The surface covered by this antibody Fv was a strongly acidic patch on an ENTH domain-containing protein from flowering plants (Mesangiospermae). Helices and their connecting loops presented glutamates and aspartates interspersed with aromatic side chains. Nothing was tested at the bench: all structures and changes in binding were computed.

Target sequence: MRKQASSYLQDKYKTAKLALTDVTPAELLTEEATNNEPWGPDAKTMTKISEAAFDEEDYWRIVDVLHRRLRTLNQREWRQSYKALVLLEFLITHGPEETCDEFHCNINVIQEIGYMNHTDEKGFNWGACMKSKSERILELLNDKEKL

Starting heavy (HC) and light (LC) variable domains: VH: EVQLVQSGAEVKKPGASVKVSCKASGYRSSGRRLYWVRQAPGQGLEWIGEIDMYSGSTNFNEKFKSRATLTVDTSTSTAYLELSSLRSEDTAVYYCARGFGMSYWGQGTLVTVSS VL: DIQMTQSPSSLSASVGDRVTITCKASQNIRHRLAWFQQKPGKAPKGLIYSARRRRSGVPSRFSGSGSGTDFTLTISSLQPEDFATYYCQQSYTTHLTFGQGTKVEIK

Predicted starting complex, target first:
Amino acid sequence: MRKQASSYLQDKYKTAKLALTDVTPAELLTEEATNNEPWGPDAKTMTKISEAAFDEEDYWRIVDVLHRRLRTLNQREWRQSYKALVLLEFLITHGPEETCDEFHCNINVIQEIGYMNHTDEKGFNWGACMKSKSERILELLNDKEKL
Amino acid sequence: EVQLVQSGAEVKKPGASVKVSCKASGYRSSGRRLYWVRQAPGQGLEWIGEIDMYSGSTNFNEKFKSRATLTVDTSTSTAYLELSSLRSEDTAVYYCARGFGMSYWGQGTLVTVSS
Amino acid sequence: DIQMTQSPSSLSASVGDRVTITCKASQNIRHRLAWFQQKPGKAPKGLIYSARRRRSGVPSRFSGSGSGTDFTLTISSLQPEDFATYYCQQSYTTHLTFGQGTKVEIK
């Protein structure tokens, strides 16, 4: 299946979803940034999400997506959990200060993700990356309390 | 930490207008909306409206839409509520609030409308 | 507009009591509910946001629960400084609305 044909169908789906539901562009972008695809999120995408997070309605929608991704701990969707940590770190450092308060209750689940050990089909072990990201976030959550 | 300092108490006659200021200081990264809420003596809280401190766009409680004006002066980090055609039932403490979930509140401005 | 109805309107309680205040929304507001505490002559102070999230610095005896239309604020062991009026507020729609308040008084 060609990437261009799949991208075209994805664009049509996104347009229909925005037109037919109460999903906002920020919410949809956050779902895409924390999906199960082997690529992403890139810095441009995370910057757009971070800027949107300063709007209270978009903030709650972004937060809801992140909470769902963090709660979904399973081997088939481990990329969603990892990408959620990547985005969360970005929001803690570039987003509204409320982000730390919002995710402080998730310390245990963030630790659990850091102990996951997953080797992909190419033989790369993502456990070290996941642990490193988890530890970085836990450090940031503790440092914000000293501000 | 966000601190919101409001202008002092005002006494007005029916039919007049009042302009309450709310100056933000000690900014931290927070939500971009500023809210106006009032509380009549012995009564509950009533939302008046809100302004996006970046774009200037506003949303109003329909009860106040025809009489309320919200503005912001970005150079001084000061928001303003102007309420016109005052009546005795407009006597209340007027608060500004900011942050998600209205986390930060000004000290309040008592506006008394009496003949 | 979404109407927010608190129960009770007032209550009397002793230090150490478990206090429960309810808030009912006229339609589904998901988890977009906040709780505030207000003491006489003071501005309101945020306690809970997103129905269940305790704001930083709020004592652990305060907890929020619920989603949809029915929400609860609980004070597990009432302290002398907790005598105040409590308000709920929804932010699901662009027209924000408050409950009418619940006054908690010393017995």

Numbering is sequential along each chain, and residues without an HC or LC label belong to the target.

In the starting model, CDR-H1 lay along Phe54, Asp55, Glu97 and Glu98. From CDR-H3, HC Phe100 nestled among Phe54, Glu56, Tyr59, Pro96 and Glu98, while the HC Gly101 backbone hydrogen-bonded to Glu56. The LC surrounded Trp60, with arginines reaching nearby carboxylates. This design served as the initial running best.

The first candidate combined HC Arg33Lys, HC Phe100Arg and LC Arg32Tyr, and its predicted effect on binding was unfavorable. No reliable docking emerged. Lysine kept the charge that had paired with Asp55, but tyrosine gave up LC Arg32's salt bridge to Asp64. Arginine at HC 100 also put a charge among the rings of Phe54, Tyr59 and Pro96, possibly a poor fit despite the neighboring glutamates.

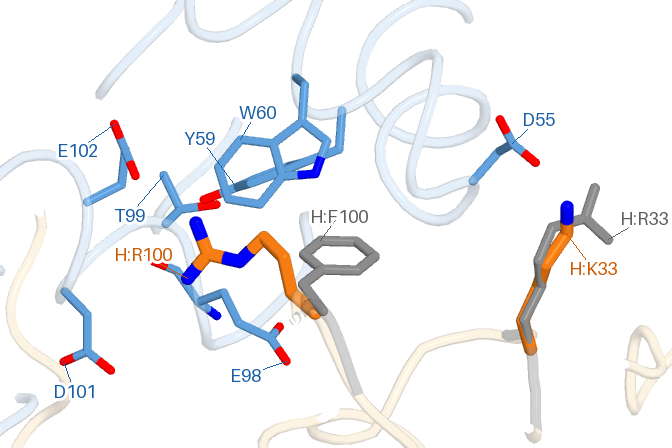
HC Phe100Arg and Arg33Lys overlaid on the earlier pose near Asp55, Tyr59 and Glu98, with old side chains gray, new ones orange and target residues blue. In every panel, a dashed line is a polar contact in that particular model; the text follows the consensus of the predictions, so the two can differ.

Engineered into the running best, HC Gly99Ala, Phe100Trp and Tyr104Asn loosened predicted binding. HC Gly99 had only grazed Glu56 and Glu98, and HC Tyr104 had made no lasting contact. With the new binding mode uncertain, one could only infer that a bulkier ring or a reshaped CDR-H3 fitted less well.

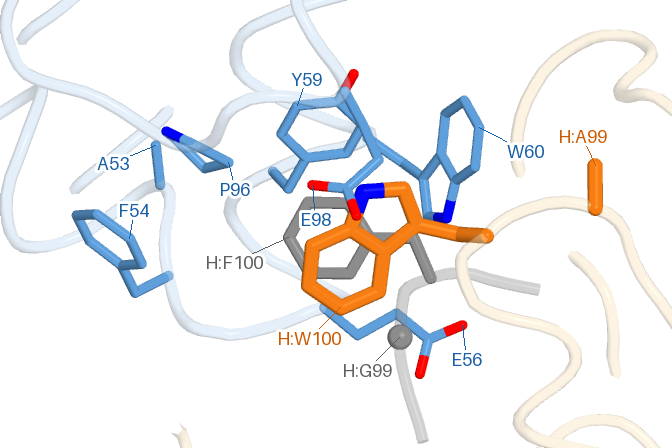
HC Phe100Trp and Gly99Ala beside Phe54, Glu56, Tyr59 and Pro96.

Next came HC Arg28Tyr, HC Arg32Ile and LC Tyr92His, and the computed verdict was an impaired binder. HC Arg28 and LC Tyr92 had been marginal contacts, whereas HC Arg32 had rested against Phe54 and shared a backbone hydrogen bond with it. Branched isoleucine might have disturbed that arrangement, but the model could not place the variant with confidence.

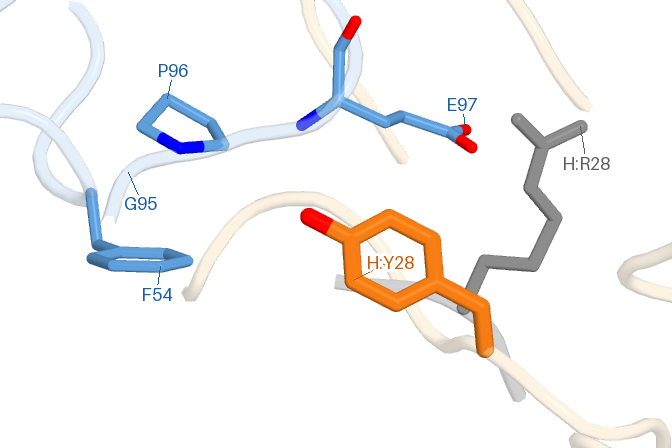
HC Arg28Tyr overlaid on the earlier pose near Gly95, Pro96 and Glu97.

Introducing HC Phe100Trp, LC Arg32Phe and LC Tyr49Phe produced a predicted loss in binding. Both LC positions had touched Trp60, and the mutations removed the charge facing Asp64 and a tyrosine hydroxyl. No dependable pose showed whether the new rings offered anything in return.

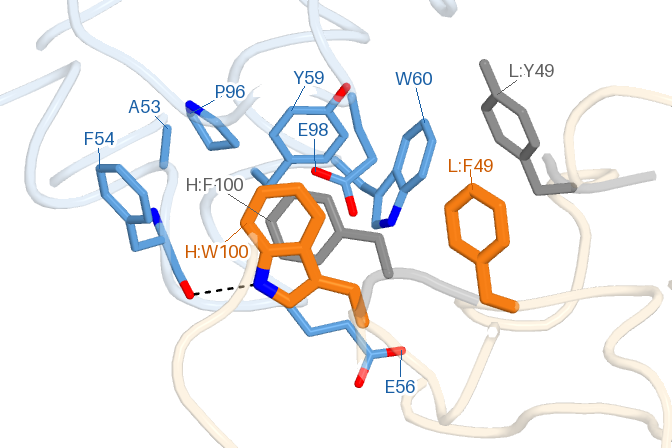
HC Phe100Trp and LC Tyr49Phe with Phe54, Tyr59 and Trp60.

The candidate with HC Tyr35Ser, HC Gly99Lys and LC Ser50His was expected to bind less avidly than the running best. Both HC positions had brushed Glu56, and LC Ser50 had lain against Trp60. Lysine looked complementary to the acidic surface, yet replacing a glycine can strain a loop. The docking was unresolved, leaving the cause open.

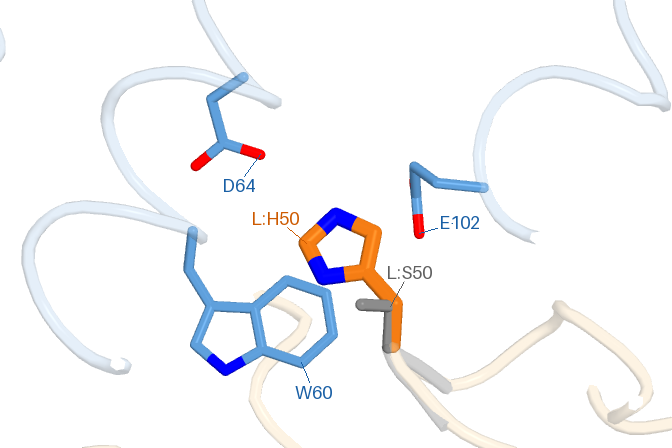
LC Ser50His overlaid on the earlier pose near Trp60.

For HC Arg32Gly with HC Phe100Leu, the predicted effect on binding was essentially null, and the running best was retained. The Fv adopted a different pose, in which HC Gly32 lost hold of Phe54. Leucine still met Tyr59, Pro96 and Glu98, though no longer Phe54 or Glu56. A smaller hydrophobic side chain thus seemed tolerable here, at least in this orientation.

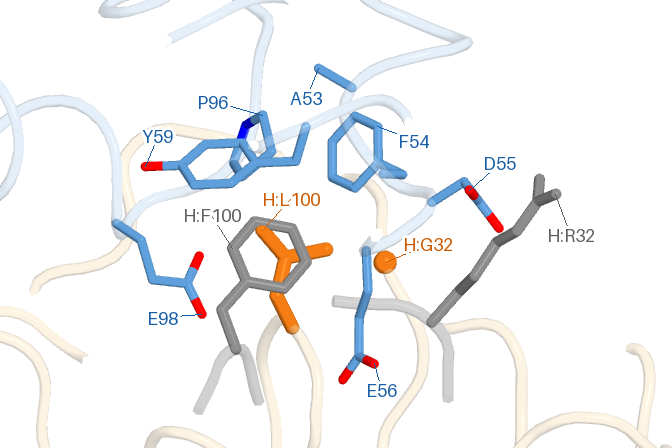
HC Phe100Leu and Arg32Gly near Phe54, Tyr59, Pro96 and Glu98.

Built into the running best, HC Ser30Ala, HC Gly101Arg and LC Tyr92Phe weakened modeled binding. Alanine lacked the hydroxyl that had bonded to Glu98, and arginine added bulk where the CDR-H3 backbone had approached Glu56. LC Tyr92 had only skimmed Asp22 and Glu57. Either HC mutation could have mattered, but no trustworthy complex was obtained.

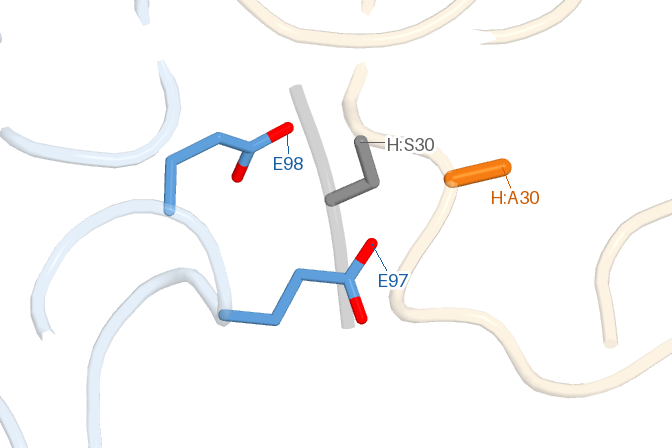
HC Ser30Ala overlaid on the earlier pose beside Glu97 and Glu98.

HC Tyr104Asn, LC Tyr49Leu and LC Ser91Thr together were judged a poorer binder by the prediction. Of these positions, only the framework residue LC Tyr49 had made substantial contact, against Trp60. Leucine may have suited that spot less well, although the uncertain placement left loop effects equally possible.

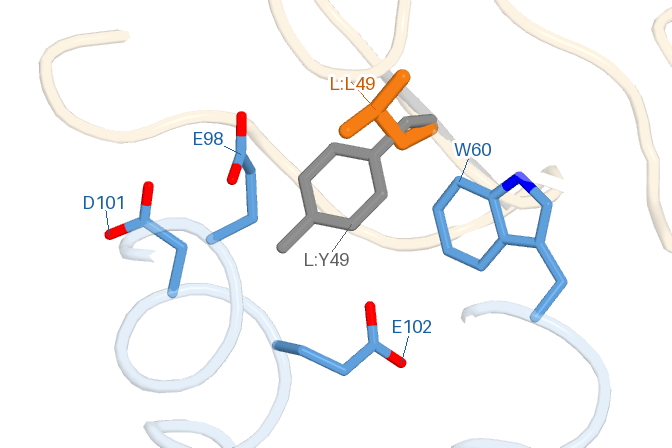
LC Tyr49Leu overlaid on the earlier pose near Trp60 and Glu98.

Adding HC Gly31Asn, LC Arg30Phe and LC Tyr49Asp brought a computed drop in binding, with no settled pose. HC Gly31 had only just reached Phe54 and Glu98. Removing LC Arg30 relieved a like-charge encounter with Arg61 but sacrificed a salt bridge to Asp22. Aspartate at LC 49 brought negative charge toward an already acidic surface, a plausible source of repulsion.

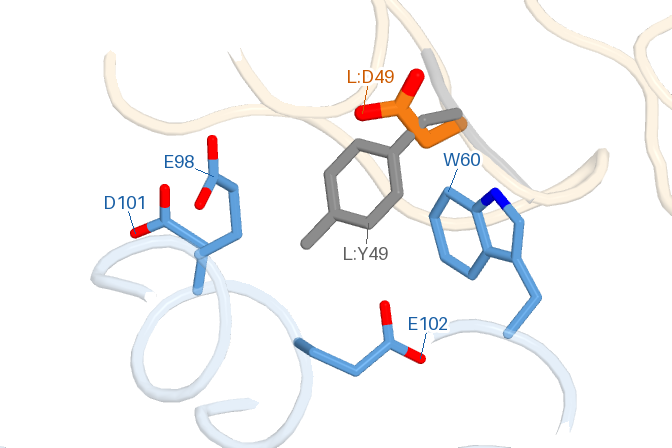
LC Tyr49Asp overlaid on the earlier pose near Trp60, Glu98, Asp101 and Glu102.

The candidate carrying HC Ser30Asn, HC Gly31Tyr and LC Arg52Thr was predicted to bind far more avidly, and it became the running best. Where glycine had offered almost nothing, HC Tyr31 pressed against Phe54, Pro96 and Glu98 and hydrogen-bonded to Glu98. HC Asn30 traded serine's bond to Glu98 for contact with Phe54, while LC 52 stayed off the target.

The pose shifted too, bringing HC Arg28 to the backbone of Ile92 and Gly95, and HC Arg32 against Asp55. Tyrosine's pairing of a ring with a hydroxyl suited this mixed surface and offered the likeliest explanation, though it was never tried alone.

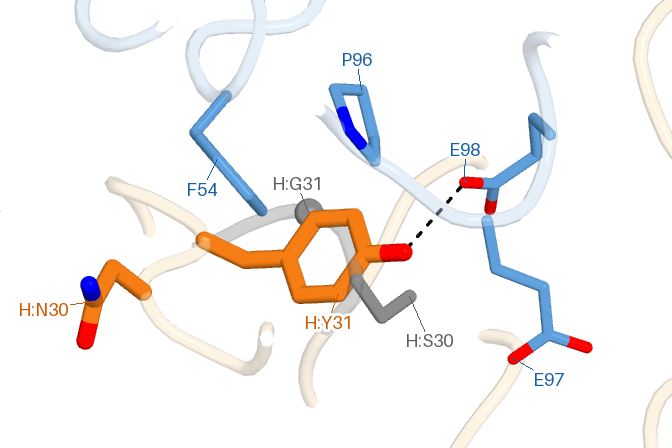
HC Gly31Tyr and Ser30Asn with Phe54, Pro96, Glu97 and Glu98.

The predicted effect of HC Arg32Pro with LC His31Lys was strongly unfavorable. LC His31 had no stable contact, but HC Arg32 had touched Asp55 and bonded to the Phe54 backbone. Proline lacks an amide hydrogen and restricts the main chain, so it may have distorted CDR-H1. No credible docking remained to confirm this.

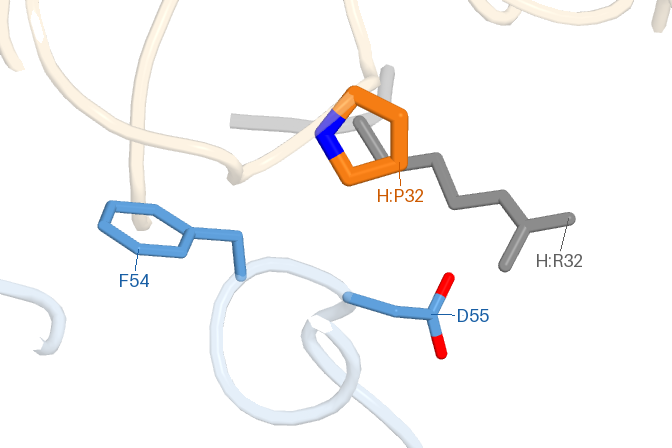
HC Arg32Pro overlaid on the earlier pose beside Phe54 and Asp55.

Engineered into the running best, HC Arg28Ala, LC Arg55Gln and LC His95Pro tightened predicted binding and were carried forward. HC Arg28's backbone partners were released, LC Arg55's salt bridge to Glu98 disappeared, and LC 95 remained out of contact. As the pose shifted, HC Tyr31 left Pro96, but HC Tyr27 met Phe54 and hydrogen-bonded to the backbone of Gly95 and Glu97. Any benefit therefore appeared indirect, since none of the new side chains steadily touched the target.

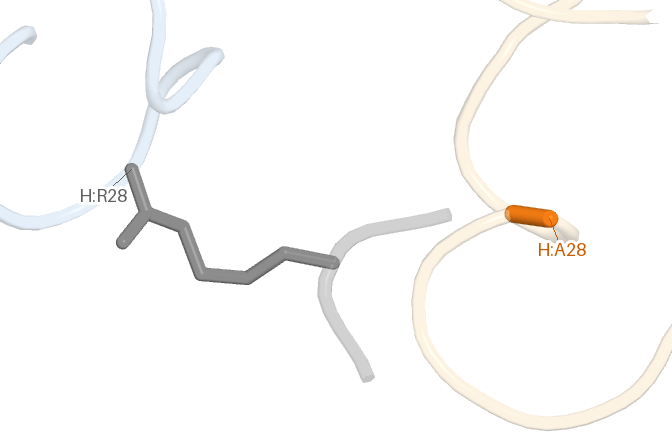
HC Arg28Ala, with the old binder overlaid on the new pose and no target residue near enough to draw.

For HC Arg33Lys with LC Ser50His, the computed verdict was an improved binder, which became the running best. Lysine kept the salt bridge to Asp55, and histidine added a hydrogen bond to Trp60 while still lying against it. That bond may have helped offset the lost contacts of LC Arg32 with Glu57 and LC Tyr49 with Glu98. Both mutations had appeared in earlier, unsuccessful candidates, showing that a combination's result need not describe its members.

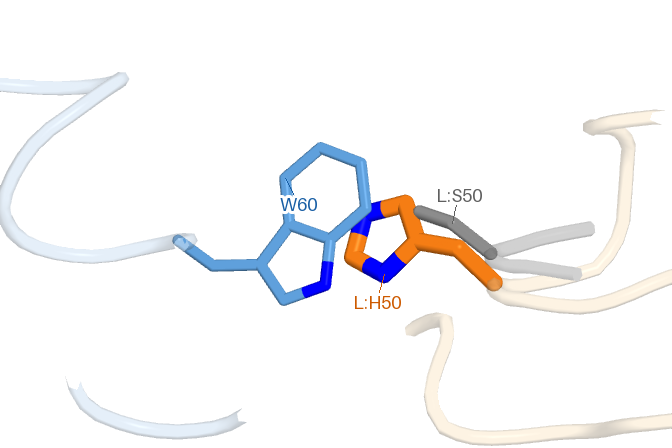
LC Ser50His beside Trp60.

Introducing HC Tyr27Asn, HC Tyr35Gln and LC Tyr49Asn produced no net change in predicted binding, and they were not kept. HC Asn27 lost the backbone bonds to Gly95 and Glu97, HC 35 lost its faint contact with Glu56, and LC His50 stopped hydrogen-bonding to Trp60. LC Asn49 exchanged Trp60 contact for a bond to Glu56, while HC Tyr31 regained Pro96 and LC Arg32 regained Glu57. The gains and losses apparently balanced.

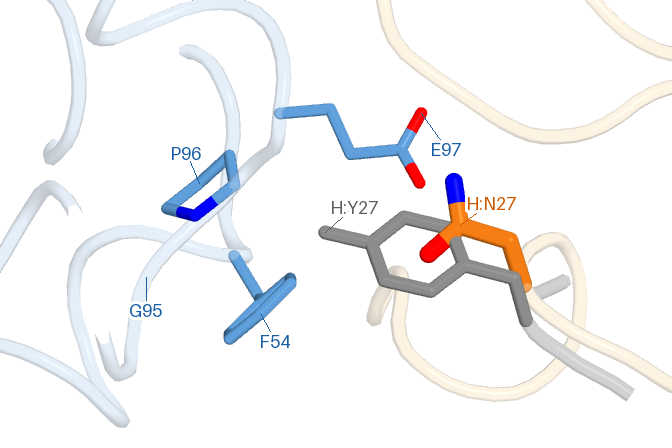
HC Tyr27Asn near Phe54, Gly95, Pro96 and Glu97.

The candidate with HC Tyr31Ala, Arg32Pro and Phe100Ile was expected to bind far less avidly than the running best. All three original residues had touched Phe54, and the two rings had also engaged Glu98. Altering them together probably dismantled the center of the interface, consistent with the lack of a reliable pose.

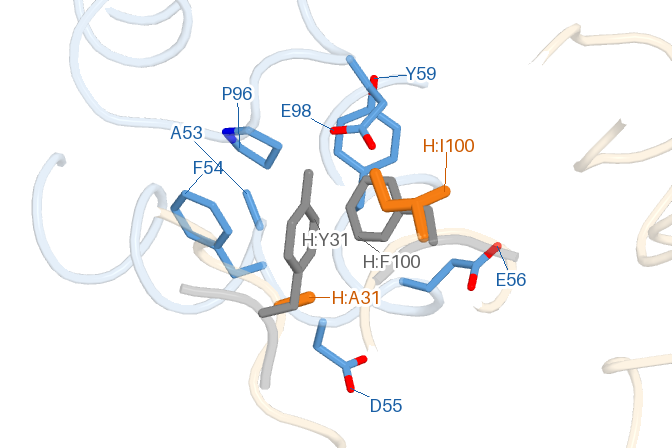
HC Phe100Ile and Tyr31Ala overlaid on the earlier pose near Phe54, Tyr59 and Glu98.

The best design overall carried HC Arg28Ala, Ser30Asn, Gly31Tyr and Arg33Lys, with LC Ser50His, Arg52Thr, Arg55Gln and His95Pro. Its interface was confidently modeled, and its predicted binding far exceeded that of the start.

Final sequences: VH: EVQLVQSGAEVKKPGASVKVSCKASGYASNYRKLYWVRQAPGQGLEWIGEIDMYSGSTNFNEKFKSRATLTVDTSTSTAYLELSSLRSEDTAVYYCARGFGMSYWGQGTLVTVSS VL: DIQMTQSPSSLSASVGDRVTITCKASQNIRHRLAWFQQKPGKAPKGLIYHATRRQSGVPSRFSGSGSGTDFTLTISSLQPEDFATYYCQQSYTTPLTFGQGTKVEIK

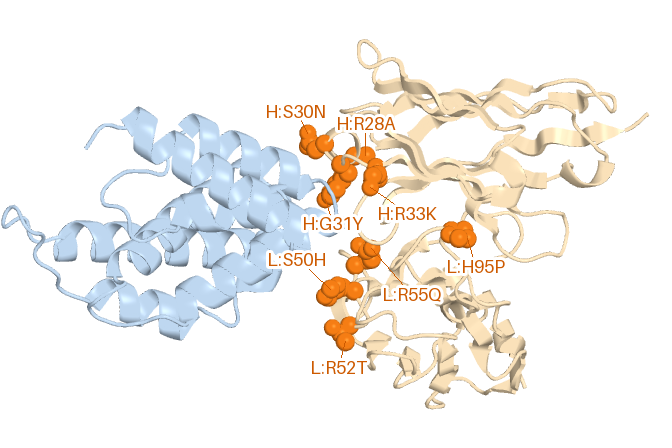
The final complex, with the target pale blue, the binder pale orange and the side chains changed from the start shown as orange spheres.

The predictions favored covering Phe54 with CDR-H1, using HC Asn30, a tyrosine at HC 31 that also bonded to Glu98, and backbone pairing at HC 32. They favored a hydrophobic side chain at HC 100 against Tyr59 and Pro96, with phenylalanine retained, followed by glycine next to Glu56. Around Trp60, the preferred design used LC Tyr49 and a hydrogen-bonding histidine at LC 50. HC Tyr27 reached the Gly95–Glu97 loop, although it and LC Tyr49 were replaceable when other contacts compensated.

Positive charge belonged where it had a partner, as at HC 33 with Asp55 and LC 53 with Glu102, yet several arginines were dispensable despite the target's acidity. Choices to avoid, all inferred from combined mutations, were proline at HC 32, tryptophan or arginine at HC 100, replacement of the CDR-H3 glycines, aspartate at LC 49, and stripping away the Phe54 contacts together.